# Mutations in a minibinder against a Dothideomycetes small secreted protein

The binder covered a patch of strands and adjoining loops on a small secreted protein from Dothideomycetes, a surface mixing aromatic, aliphatic and charged side chains. All structures and outcomes described here were computed, not measured.

Target sequence: MHLSISAFAVLSLSSLITAQTCDTSNNTLYLTAPALVTTPQNTSTIQCWRLRNPFLISTTAGITGSRALNLGNVTDLSYVVQPPRFEGGLHNAPVPQIVQLLAGLAHITLPQDPSRELWLYGGKGGLLFAADLTGEGHVTTYPSDQETVTITAPFEGGVIPEYEVINEGPCTGRQTFV

Starting binder, 71 residues: MKLFLKKLLKKYGFKSSSELIEKFMSGDFPELEKDFIDYFKNHASIGDYSDEEILEIIKKIMKSKFREYLN

Co-folded model of the target and the binder:
Amino acid sequence: MHLSISAFAVLSLSSLITAQTCDTSNNTLYLTAPALVTTPQNTSTIQCWRLRNPFLISTTAGITGSRALNLGNVTDLSYVVQPPRFEGGLHNAPVPQIVQLLAGLAHITLPQDPSRELWLYGGKGGLLFAADLTGEGHVTTYPSDQETVTITAPFEGGVIPEYEVINEGPCTGRQTFV
Amino acid sequence: MKLFLKKLLKKYGFKSSSELIEKFMSGDFPELEKDFIDYFKNHASIGDYSDEEILEIIKKIMKSKFREYLN
């Protein structure tokens, strides 16, 4: 007498189940943001940076269970208020620093190519890594009828978090987690 | 933005940037709204914002810059 097909089917089903246990919550999330960088030709350019350290689930009181990323140590924090329609002119980043707009608008253009531009606005669109320390620099305008408010946070010792350049130009589409 | 607006003046046959911006702000020209959304997606960090949220941001920008681009 032969065994039931039902016993064979149960064993086959057990061996197939393990192939699909991937948990989508294991999708690693990374911070991306635009950056200003000095090229080898001593001009400024815009890049999209992705920081190599992923977001982690925090155990810190008050934000337990939230996604958090340590960006390293900063010094000389500044809270900057620009008057409406302020013209920042041509300049370089003074030090490698985090820039975060809280309110208002900033428009960054590059002297070599006016079609290469970046808009910053309060919230998710306000994050910039400024690191074009030398060379021709960039032009910033603040074309808002309201004041533009910014926090600037120089990296302690000039130590930028590890990153990769995921494209030239601004961060676009889904690749931005700002 | 100057090059982008110049392209749109040619594409749609507007007589001036003022006319183009007034038409954009009216909300009556969805093809033009899509052009502005596409421009912004390529020149700003948008995160997970919807096209409607992006359009709101763009309209605030254009309202602020309106006189600047008309000169």

Initially, binder helices 3 and 4 and the loop between them lay against target E117, W119 and Y121, while binder D48 and R67 formed salt bridges with target K124 and D145, respectively. Each variant was made from, and compared with, the incumbent, the best design up to that point.

(1) I46D reduced predicted binding. In the binder's loop, isoleucine had only grazed target Y121 and G173, and aspartate also made little contact. Nearby, however, binder S45 lost its backbone hydrogen bond to target Y121, and binder Y49 left target K124, suggesting that the charge unsettled the loop.

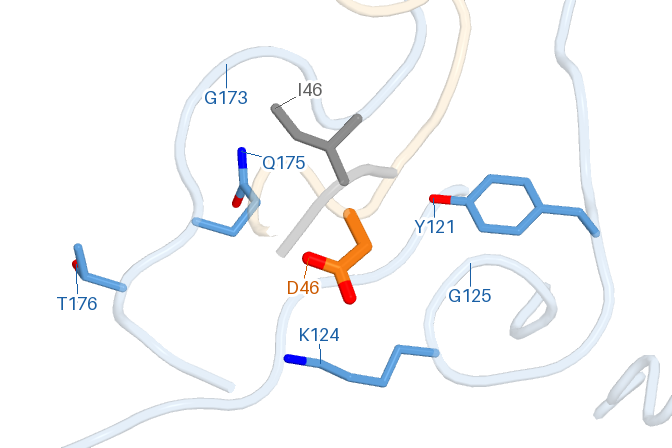
I46D near target Y121, K124 and G173, with the old side chain gray, the new one orange and target residues blue. These views use one predicted model apiece and draw its polar contacts as dashes; the text follows the consensus of the predictions, so the two can differ.

(2) With M1F+H43Y, the modelled interface deteriorated sharply. Both residues, at the N-terminus and in helix 3, kept their contacts with target E117 and W119, and tyrosine added a hydrogen bond to the backbone of target S115. Binder F40 lost its packing against target Y121, though this hardly explains so large a decline.

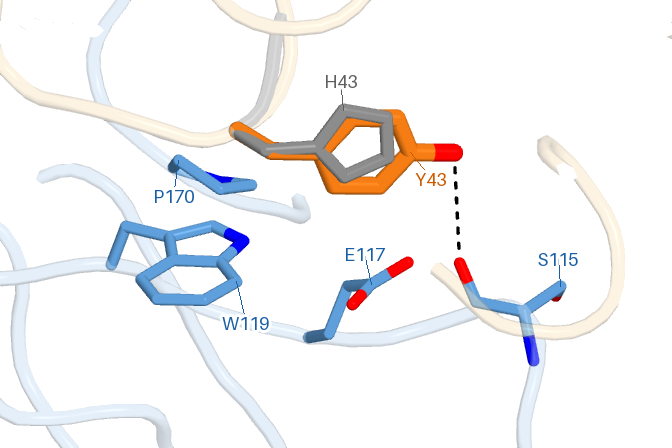
H43Y beside target S115, E117 and W119.

(3) Y39K+D48W was far inferior by the score. Y39 in helix 3 had hydrogen-bonded to target E117 and W119, and loop residue D48 had paired with target K124. The variant could not be placed reliably on the target, so its contacts were unknown and either mutation may have been responsible.

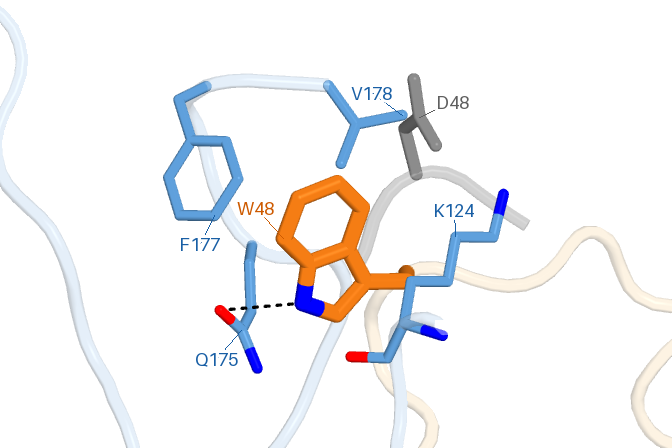
D48W with target K124, Q175 and F177.

(4) K41E improved predicted binding and became the incumbent. The helix 3 lysine had merely brushed target C171, T172 and G173, whereas glutamate formed a salt bridge with target R174, against which binder I46 now also packed. Presenting the opposite charge to this arginine probably accounted for the gain.

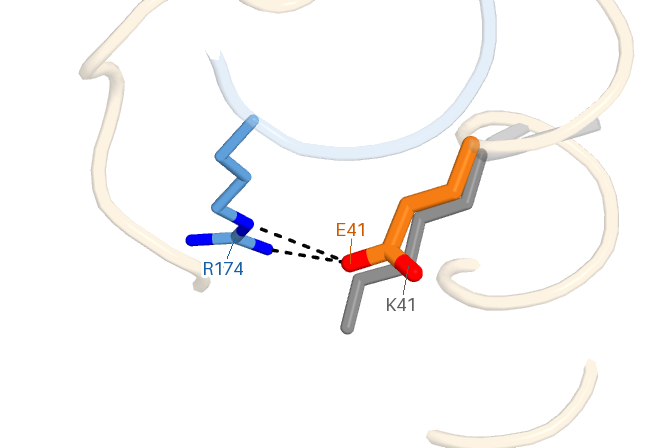
K41E and target R174.

(5) F40R+H43F was predicted to weaken binding greatly. In helix 3, F40 had rested on target W119 and Y121, while H43 had lain against target E117 and shared a backbone hydrogen bond with W119. No dependable binding arrangement emerged. Burying a charge among the aromatic rings may have been costly, but the mutations were not separated.

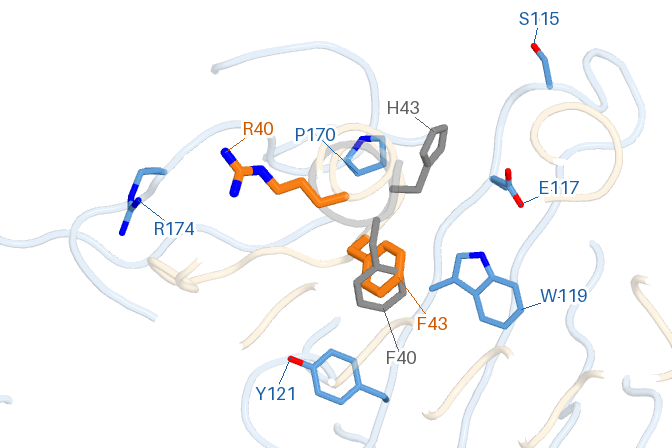
F40R+H43F with target E117, W119 and Y121.

(6) G47E strongly reduced predicted binding. The loop glycine had made a backbone-to-backbone hydrogen bond with target Q175; glutamate lost it and only skimmed that segment. Binder I46 and Y49 also withdrew from target G173 and K124, respectively. The loop may need glycine's small size or backbone freedom.

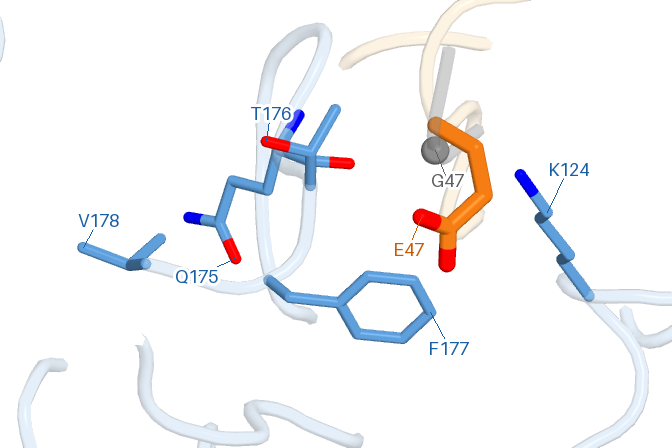
G47E near target K124, Q175 and F177.

(7) The modelled interface improved with S64A, which was carried forward. This helix 4 position kept its backbone hydrogen bond to target R85 and gained packing against target S144. Alanine favors helices more than serine does and has no hydroxyl to dehydrate, and either property may have helped.

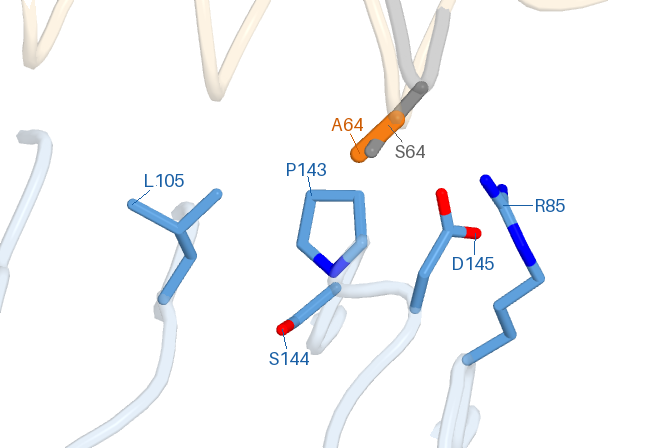
S64A beside target R85, S144 and D145.

(8) F40W was inferior by the score. Phenylalanine had contacted both target W119 and Y121, but tryptophan retained only W119, and binder K65 lost its own contact with that residue. The larger ring apparently fitted this aromatic patch less well.

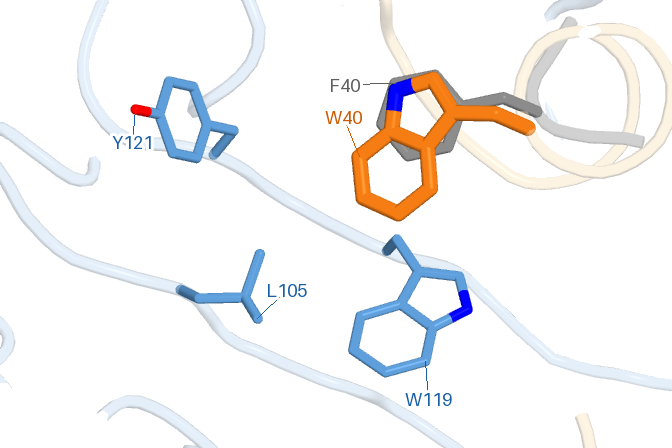
F40W with target L105, W119 and Y121.

(9) G47Q made the modelled interface deteriorate severely. Glycine had only light contact with target R174 and V178 in this incumbent, and glutamine reached target F177. Despite extra packing around R174, binder M1 lost its contacts with target E117 and W119, and binder Y39 stopped packing on E117. Accommodating the side chain may have shifted the whole binder.

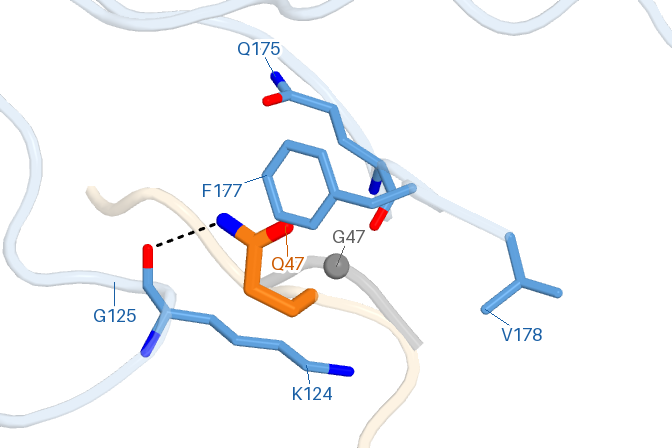
G47Q among target Q175, F177 and V178.

(10) Predicted binding was much reduced by E41D+I46L. Aspartate preserved glutamate's salt bridge with target R174 and backbone hydrogen bond with target G173, but leucine gave up isoleucine's packing on both. Binder Y39 also lost contacts with target E117 and W119, as did binder F40 with target Y121. The contacts cast more suspicion on leucine, although neither mutation was tested alone.

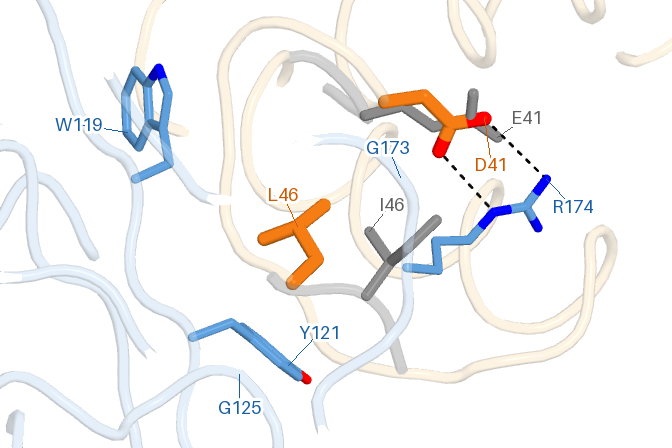
E41D+I46L with target Y121, G173 and R174.

(11) I57L was predicted to weaken binding. Both isomers packed from helix 4 against target Y121, and binder L3 even gained contact with target S115. The contacts did not explain the result.

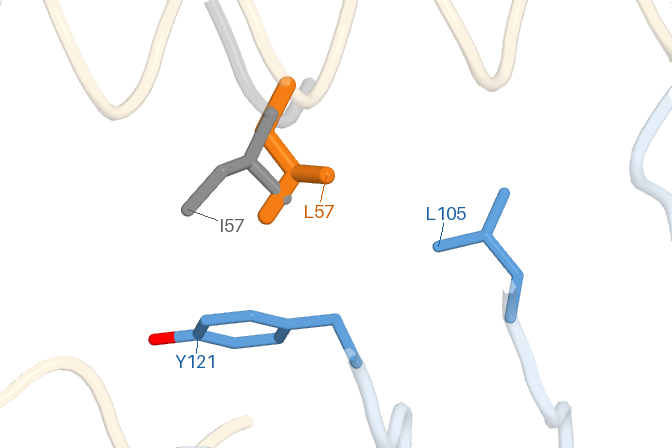
I57L beside target L105 and Y121.

(12) I46V+I61Q was superior by the score and replaced the incumbent. Valine kept the loop's contact with target R174, though not G173. In helix 4, I61 had packed against target L105 and W119, whereas glutamine scarcely engaged the target. Binder M62 now met W119 as binder F40 left it, and binder R67 no longer sat near the like charge of target R85. Repacking or reduced repulsion may have helped, but neither mutation could be credited separately.

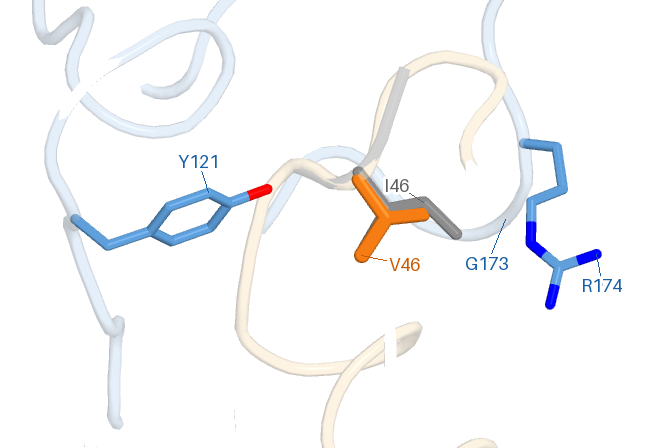
I46V near target Y121, G173 and R174.

(13) E41S left predicted binding essentially unchanged, and the incumbent kept glutamate. Serine lost the salt bridge with target R174 but retained the backbone hydrogen bond with target G173, while binder F40 regained target W119. The bridge thus seemed dispensable here, and the earlier benefit of K41E may have come partly from removing lysine's positive charge.

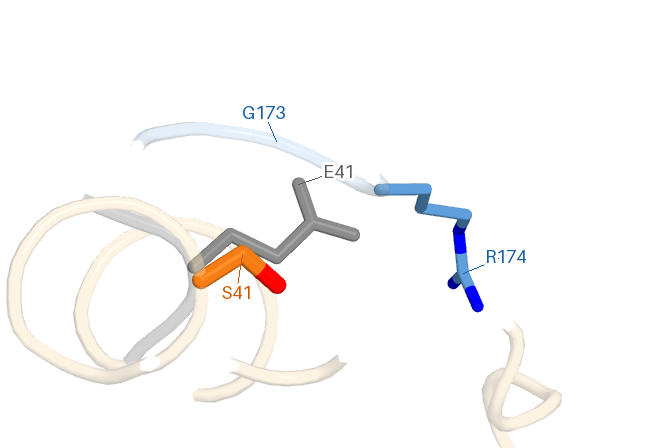
E41S with target G173 and R174.

(14) G47Q, repeated on the newer incumbent, reduced predicted binding. Glutamine packed against target K124 and F177, but the backbone hydrogen bond with target Q175 disappeared, along with the contact between binder Y49 and K124. The new packing apparently failed to compensate.

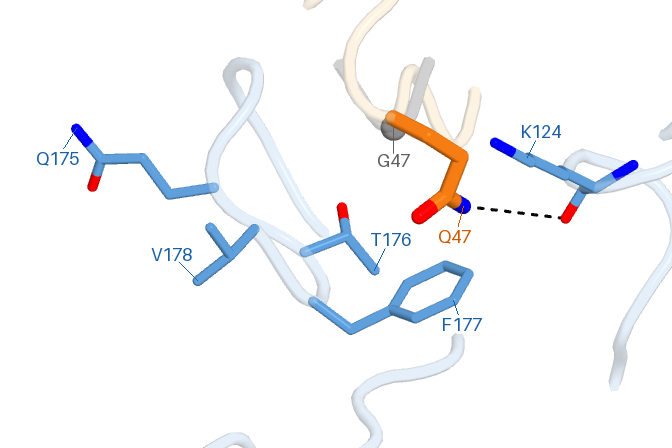
G47Q beside target K124, Q175 and F177.

(15) With G47A+Y49W, the modelled interface deteriorated greatly. Even alanine lost the backbone bond to target Q175. Tryptophan kept the loop tyrosine's packing on target Y121 and backbone hydrogen bond to target R174, but not its contact with target K124. This agreed with a need for glycine, although the bulkier ring may have contributed.

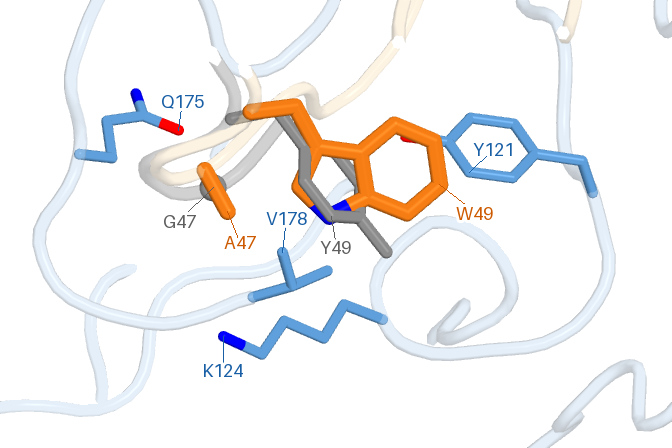
G47A+Y49W with target Y121, K124 and Q175.

(16) I37L was inferior by the score. The helix 3 isoleucine had lightly touched target R174, and leucine made no persistent contact. Other binder residues gained packing, so the contacts offered no clear explanation.

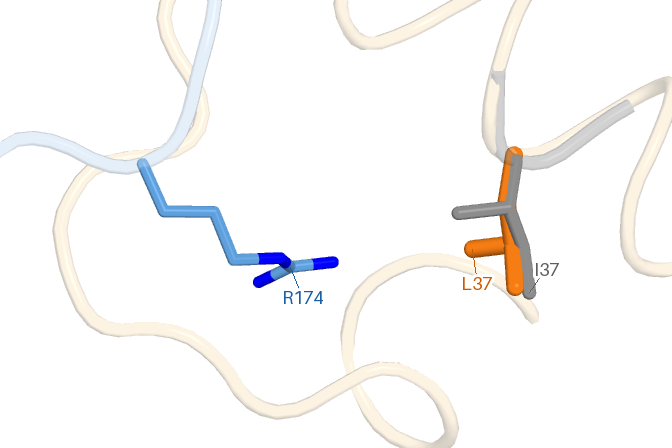
I37L and target R174.

The best design was variant 12, carrying K41E+I46V+I61Q+S64A. It was far superior to the start by the score, and its interface was predicted with confidence.

Final binder: MKLFLKKLLKKYGFKSSSELIEKFMSGDFPELEKDFIDYFENHASVGDYSDEEILEIIKKQMKAKFREYLN

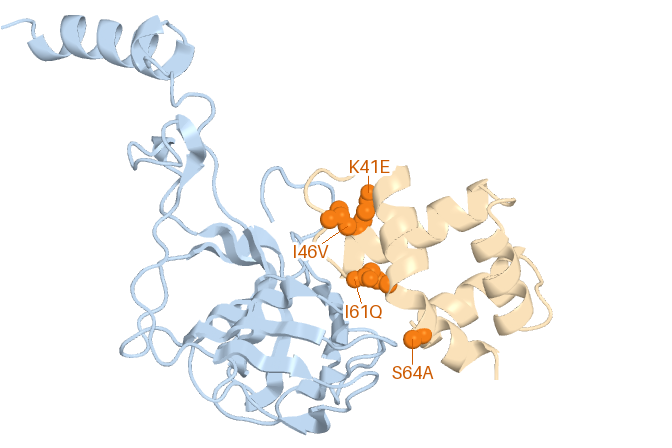
The final complex, with the target pale blue, the binder pale orange and the side chains of K41E+I46V+I61Q+S64A as orange spheres.

Overall, the predictions favored a binder that covered target E117, W119 and Y121 with the rings of Y39, F40, H43 and Y49, supported by the aliphatic portions of I57, M62 and K65. Around this core, binder D48 paired with target K124, binder E41 and D51 with target R174, and binder R67 with target D145. At binder position 41, glutamate was preferred to lysine and serine served about equally well; at position 64, alanine was preferred to serine. Glutamine was accommodated at 61 alongside valine at 46.

The binder's loop hydrogen-bonded through its backbone to target Y121, R174 and Q175, and it fared best with glycine at 47 and a beta-branched hydrophobic residue at 46. The predictions disfavored every replacement tried for binder G47, aspartate at 46, tryptophan at 40, and leucine in place of isoleucine at 37 or 57. Paired mutations that altered binder Y39, H43 or Y49 also fared very poorly.